# Side-chain swaps in a nanobody designed against ferrous iron transport protein A

Target, ferrous iron transport protein A: MENLRPLCLIPMGKTGSIKKITGKDIIKRRLMDLGFVEGTAVKAVRKSPTGDPTAYLVKGVLIALRKEEASMVLCVEGGVSNERGFPRGD

Starting nanobody, numbered sequentially: QVQLVESGGGLVQVGGSLRLSCVVSGSTFAYAIVGWYRQAPGKRREMVADIGVLGRTNYAGSVKGRFTISRDNAKKTSYLQMNNVKPEDTGVYYCRLEYLDDYWGQGTQVTVSS

Co-folded model of the target and the binder:
């Protein structure tokens, strides 16, 4: 079984590879429209000074997500993306 | 070059309604959290409502059930619908965009009169 973690638990400066998005269908669609799809690398870039939201880099775009929103994105942590047909990113 | 311009403020009678708008310039609107804050004379600026990138809303307890925040990403605009207003709602209302940095508008005055 793969070691999945919520995106909100990926340390600043580290990358997760998206495996699953939880939540309601409309939330899944909104996340997919923003580039949150299986196999995509997402980097935790910076927390707000108050600790929430966090800016995440996905497909070249920085997106501000709250902890509750980021928790819906389940990832495999590491510097490796497992997108279909794509080589490892490092 | 992020600019926020609030409009729709003015004088409203107790129990009345008012709709505030915040138009945001630049390309970051869709990727940021939008909020409305207010400051009454002699008080600290306080959160009224906010709405996240995925549409989740939060409200201050004092406005729950009376105010509604929304966003229209195509128009780069957030709205604050204020219903059943009370004297305590008087103040300057500010739009806030949370992204890498915080961006604030100049504010719009709302005055609730009896």

All structures and outcomes here are computational predictions, and none was measured in the laboratory.

## Design 1

Swapping binder arginine 56 to isoleucine (CDR2) and leucine 100 to proline (CDR3) left computed binding about level. Ile56 gave up a salt bridge with target Glu68 but gained a backbone hydrogen bond to target Arg66. Proline, lacking an amide hydrogen, lost the backbone bond to target Arg46, and binder Asp101 lost its salt bridge there. Binder Tyr99 shifted from target Leu62 to Arg46 and Ser48, perhaps compensating. The starting nanobody remained the current lead.

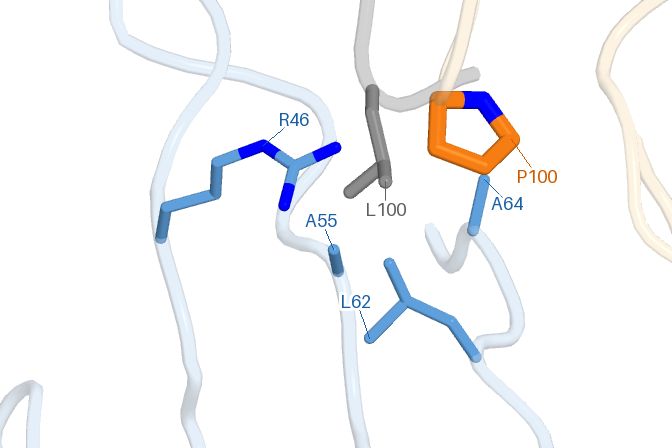
Leucine 100 to proline near target Arg46, Ala55, Leu62 and Ala64, with the old side chain gray, the new one orange and target residues blue. Each close-up shows one of several predicted models, with close polar atoms joined by dashes; the text follows the consensus of the predictions, so the two can differ.

## Design 2

With tyrosine 31 to arginine (CDR1) and aspartate 101 to tyrosine (CDR3), computed binding went down. Tyr31 had rested on target Leu34, Val61 and Ile63, whereas arginine missed Leu34 and brought charge to this hydrophobic patch. Tyr101 lay against target Arg46 but could not replace the salt bridge. Either swap could have been responsible.

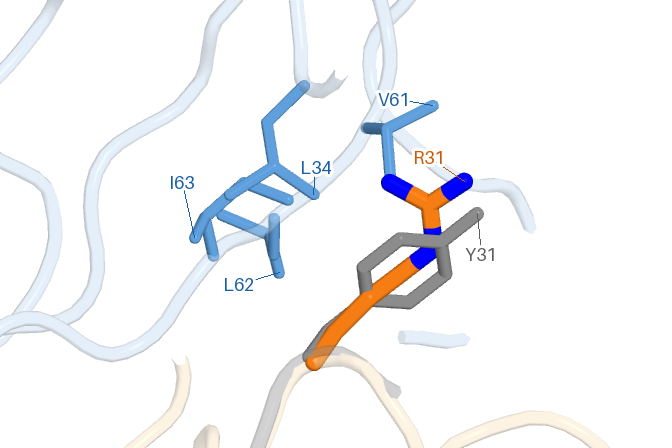
Tyrosine 31 to arginine beside target Leu34, Val61 and Ile63.

## Design 3

Computed binding went down sharply after the CDR1 swaps tyrosine 31 to phenylalanine and isoleucine 33 to glutamate. The complex could not be placed reliably, so the new contacts were unknown. Ile33 had lain against target Pro53 and Arg66, and burying an acid there seemed more disruptive than removing the tyrosine hydroxyl, although the effects were not separated.

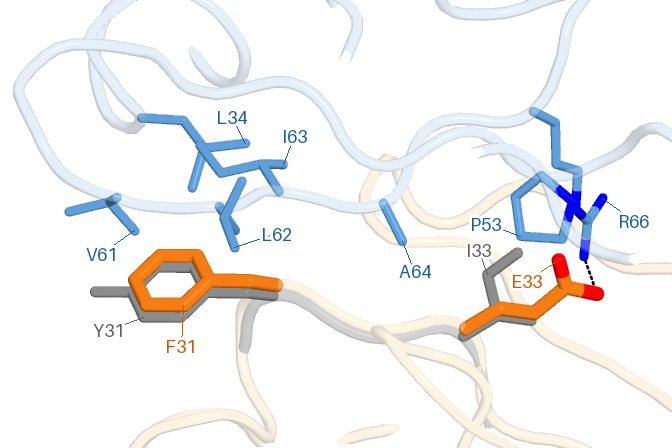
Tyrosine 31 to phenylalanine and isoleucine 33 to glutamate, with target Leu34, Pro53, Ile63 and Arg66.

## Design 4

A single CDR2 swap, asparagine 58 to arginine, sent computed binding up. Asparagine had only grazed target Arg66, while arginine packed against it. Arginines can stack despite their like charges, which may explain a gain that came even as binder Arg56 lost its salt bridge with target Glu68. This design became the current lead.

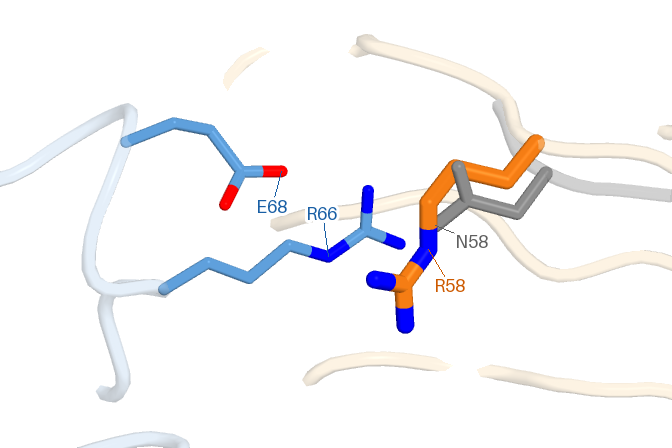
Asparagine 58 to arginine near target Arg66 and Glu68.

## Design 5

Arginine 56 to lysine and aspartate 102 to isoleucine (CDR3) were tried together, and computed binding went up. Position 56 exchanged packing on target Met72 for a backbone hydrogen bond to target Arg66. Asp102 had no stable contact, while isoleucine brushed the target loop at Ser48, Pro49 and Thr50. Either change could have helped, and both were carried forward.

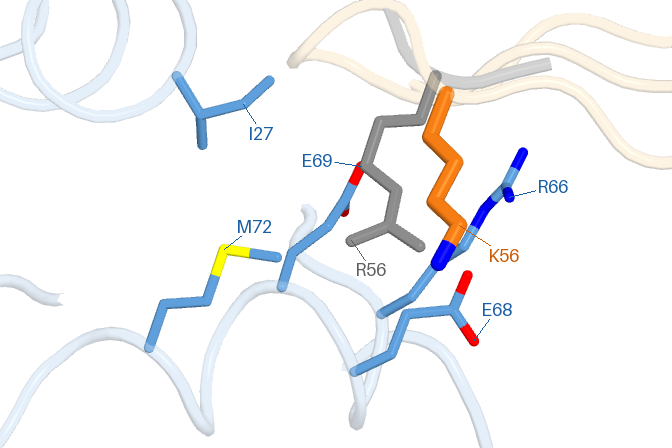
Arginine 56 to lysine among target Ile27, Arg66, Glu68 and Met72.

## Design 6

The CDR2 swaps isoleucine 51 to glutamine and arginine 58 to threonine took computed binding down from the current lead. Position 51 lost only a marginal contact with target Arg66, but the short Thr58 gave up real packing on that residue. The latter was the likelier cause, despite a new contact between binder Leu54 and target Leu65.

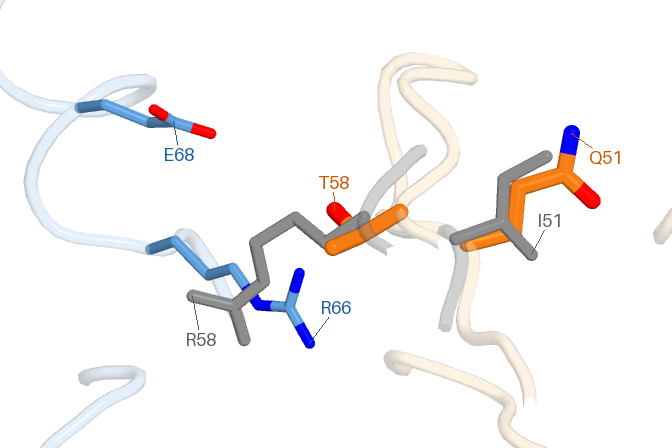
Arginine 58 to threonine and isoleucine 51 to glutamine, with target Arg66 and Glu68.

## Design 7

When valine 53 to threonine (CDR2) was paired with tyrosine 99 to aspartate (CDR3), computed binding went far down. Thr53 traded packing on target Ile63 for a hydrogen bond to the backbone of target Ala64. Asp99 lost the tyrosine's packing and hydrogen bond with target Leu62 and only skimmed target Ala55 and Ala64. Both swaps added polarity beside nonpolar residues, probably at a desolvation cost.

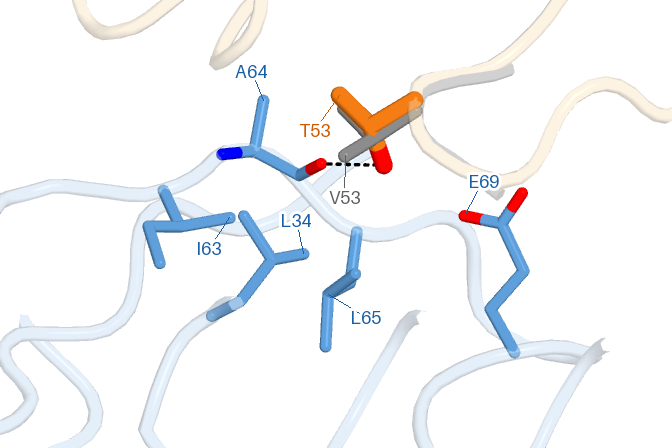
Valine 53 to threonine near target Leu34, Ile63 and Ala64.

## Design 8

Lysine 56 to serine with arginine 58 to asparagine brought computed binding down. Ser56 hydrogen-bonded to target Arg66, Glu68 and Glu69, and the binder backbone at Val53 and Leu54 also bonded to Glu69. However, Asn58 hardly reached target Arg66, and binder Leu54 stopped packing on target Arg30. The added hydrogen bonds apparently did not repay the lost packing.

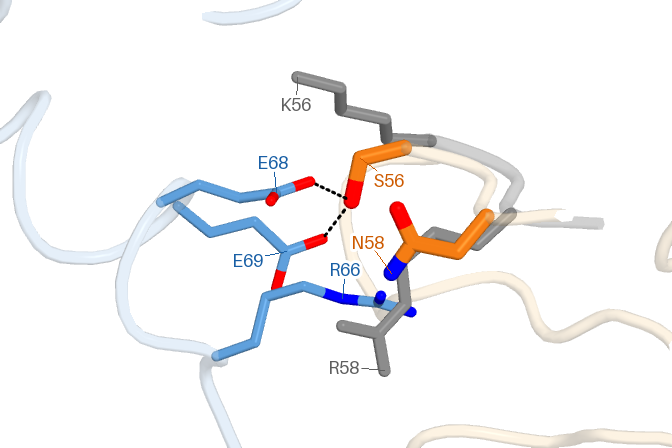
Lysine 56 to serine and arginine 58 to asparagine, with target Arg66, Glu68 and Glu69.

## Design 9

Computed binding was essentially unchanged by isoleucine 51 to leucine and glutamate 98 to leucine (CDR3). Position 51 stayed at the fringe of target Arg66. Leu98 kept the packing on target Pro53 but lost hydrogen bonds to target Ser48 and Thr50, while binder Ile102 settled onto target Pro49 and Thr50. Nonpolar contact may have offset the polar losses. The current lead was retained.

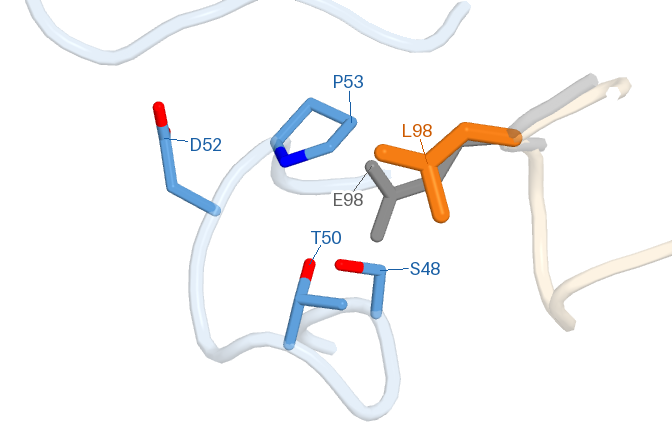
Glutamate 98 to leucine beside target Ser48, Thr50 and Pro53.

## Design 10

Following tyrosine 31 to serine and arginine 96 to lysine (CDR3), computed binding went down. Ser31 kept the backbone bond with target Ala64 and added a hydrogen bond to the backbone of target Leu62, but no longer covered target Leu34 or Val61. Position 96 lost only a faint contact with target Thr50, so the uncovered hydrophobic patch was the more plausible cause.

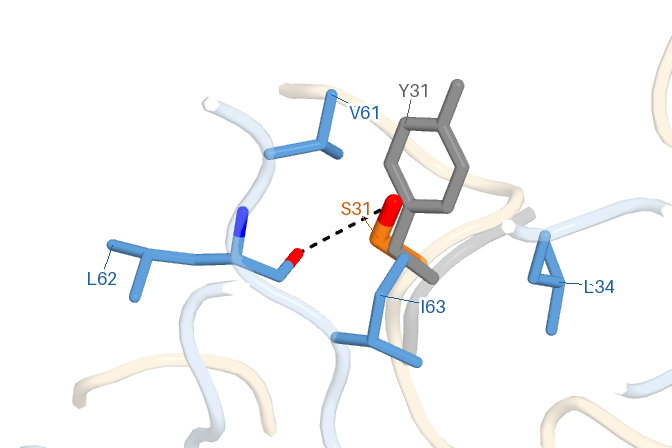
Tyrosine 31 to serine near target Leu34, Val61, Leu62 and Ile63.

## Design 11

Alanine 32 to leucine (CDR1) and lysine 56 to glutamate together moved computed binding down. Position 32 remained in slight contact with target Ala64. Glu56 preserved the backbone bond to target Arg66 and added packing on target Ile27, so no lost contact explained the result. Repulsion from nearby target Glu68 and Glu69 was one possibility.

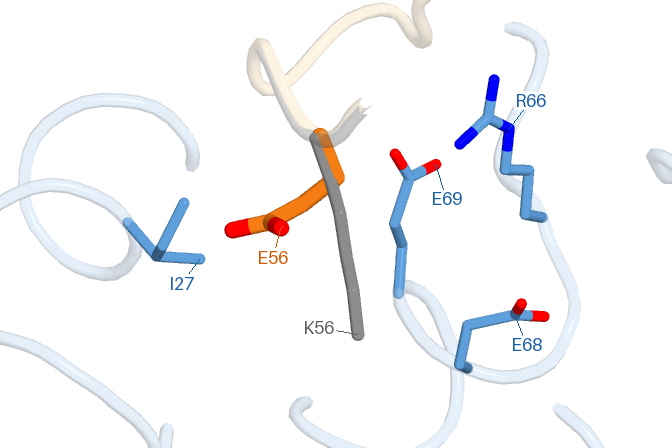
Lysine 56 to glutamate among target Ile27, Arg66, Glu68 and Glu69.

## Design 12

With isoleucine 33 to methionine and glycine 52 to isoleucine (CDR2), computed binding went down steeply. Met33 still packed on target Pro53 but lost target Arg66. Ile52 pressed against target Arg66 and Glu69, which glycine had scarcely reached. A bulky nonpolar group may have crowded these charged residues, though the loss at position 33 could also have contributed.

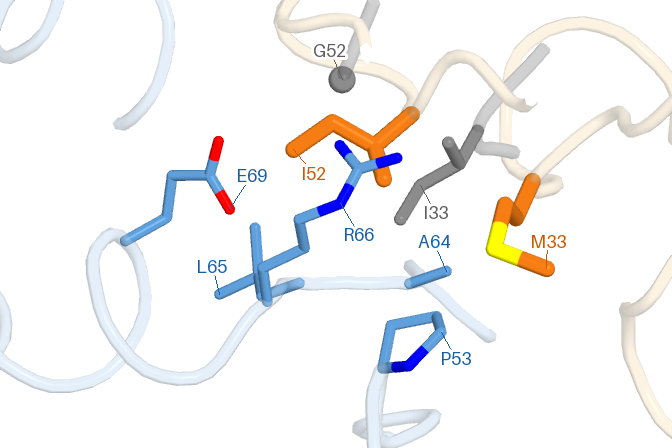
Isoleucine 33 to methionine and glycine 52 to isoleucine, with target Pro53, Arg66 and Glu69.

## Design 13

Computed binding went up with isoleucine 51 to valine and glycine 52 to serine. Val51 had no lasting target contact. Ser52 formed a hydrogen bond to target Glu69, and binder Leu54 gained packing on target Leu65. The small hydroxyl appeared able to reach the carboxylate without crowding it. Both swaps entered the current lead.

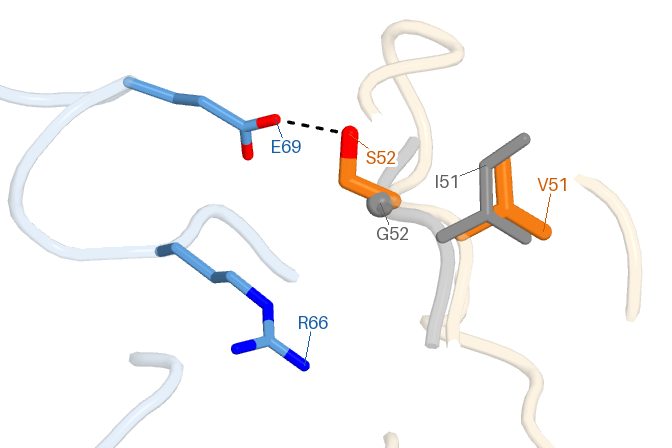
Glycine 52 to serine and isoleucine 51 to valine, with target Arg66 and Glu69.

## Design 14

The reversal of valine 51 to isoleucine left computed binding much the same. Neither side chain contacted the target consistently. Because Ser52 was still present, the result pointed to serine as the source of the preceding gain. The current lead kept Val51.

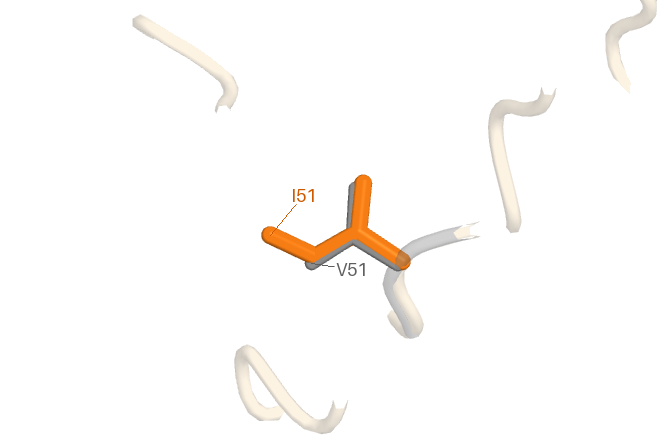
Valine 51 to isoleucine, with no target residue close enough to be drawn.

## Design 15

Combining arginine 58 to leucine with tyrosine 99 to glutamate sent computed binding down. Leu58 still packed on target Arg66, but Glu99 lost target Leu62 and sat loosely by target Ala55 and Ala64. Binder Ile33 also lost its packing on target Arg66, and binder Glu98 loosened its hold on target Ser48 and Thr50. As in design 7, an acid at position 99 was suspect but not isolated.

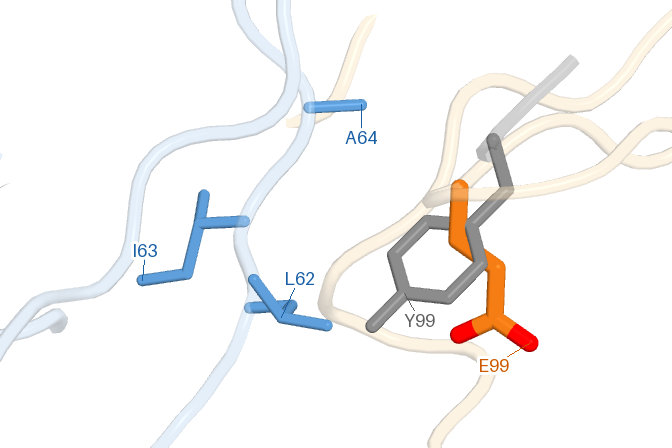
Tyrosine 99 to glutamate near target Leu62, Ile63 and Ala64.

## Design 16

After the CDR2 swaps aspartate 50 to glutamate and serine 52 to asparagine, computed binding went down by a large margin. The salt bridge from position 50 to target Arg66 and the hydrogen bond from position 52 to target Glu69 both survived. Binder Glu98 gained a salt bridge with target Arg66, binder Arg96 brought like charge near it, and binder Leu54 lost target Leu65. These shifts did not clearly explain so large a fall, but the longer side chains may have strained a tight site.

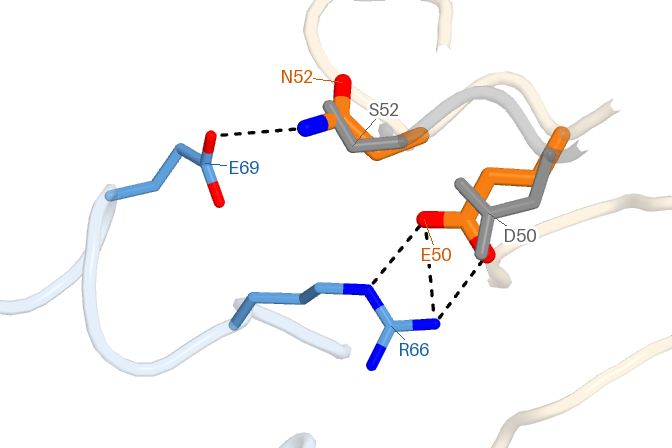
Serine 52 to asparagine and aspartate 50 to glutamate, with target Arg66 and Glu69.

## Design 17

Alanine 32 to leucine, paired here with tyrosine 99 to glycine, sent computed binding up. Leu32 again only grazed target Ala64. Gly99 gave up the contacts with target Leu62, while binder Leu100 gained packing on target Ala55. Glycine may have let CDR3 settle closer without the charge of aspartate or glutamate, although neither swap was tested alone. Both were carried forward.

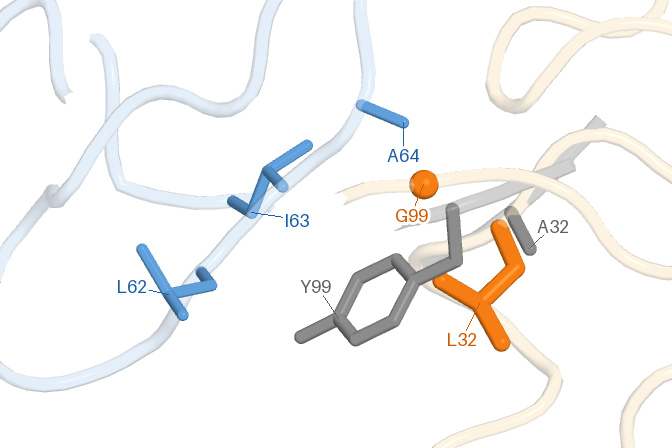
Tyrosine 99 to glycine and alanine 32 to leucine, with target Leu62, Ile63 and Ala64.

## The resulting nanobody

Design 17 was the best overall, with a confidently modelled interface and computed binding far above the start. It differed from the starting nanobody at Leu32, Val51, Ser52, Lys56, Arg58, Gly99 and Ile102.

Its sequence: QVQLVESGGGLVQVGGSLRLSCVVSGSTFAYLIVGWYRQAPGKRREMVADVSVLGKTRYAGSVKGRFTISRDNAKKTSYLQMNNVKPEDTGVYYCRLEGLDIYWGQGTQVTVSS

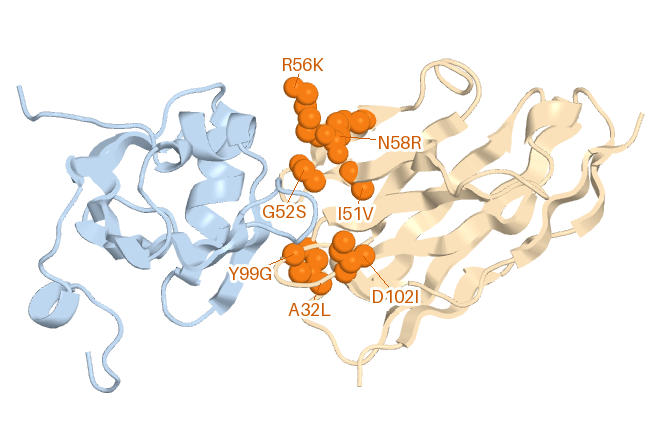
The whole final complex, with the target pale blue, the binder pale orange and side chains that differ from the start shown as orange spheres.

## What the predictions favored against this target

The predictions favored nonpolar cover for target Leu34, Val61 and Ile63, supplied chiefly by binder Tyr31, which also made a backbone bond with target Ala64. Binder Val53 added packing on target Leu34, and binder Leu54, never swapped, lay against target Arg30, Leu31, Leu65 and Glu69.

Target Arg66 was the hub of the interface. The favored binder residues around it were a branched hydrophobe at 33, a short acid at 50, a lysine bonding through its backbone at 56, and an arginine packing alongside it at 58. At binder position 52, a small serine suited neighboring target Glu69.

In CDR3, the favored arrangement had glycine at 99, Leu100 on target Arg46, Ala55 and Leu62, and Asp101 in a salt bridge with target Arg46. Binder Glu98 and Ile102 met the target loop from Ser48 to Pro53. Position 98 appeared to tolerate leucine, and position 51 accepted valine, isoleucine or leucine.

The predictions disfavored designs that replaced binder Tyr31 or Arg58, put acids at 33, 56 or 99, lengthened Asp50, or placed anything larger than serine at 52. These cautions rested mostly on paired swaps, so individual blame remained uncertain. Extra hydrogen bonds generally did not raise computed binding when packing was lost along the way.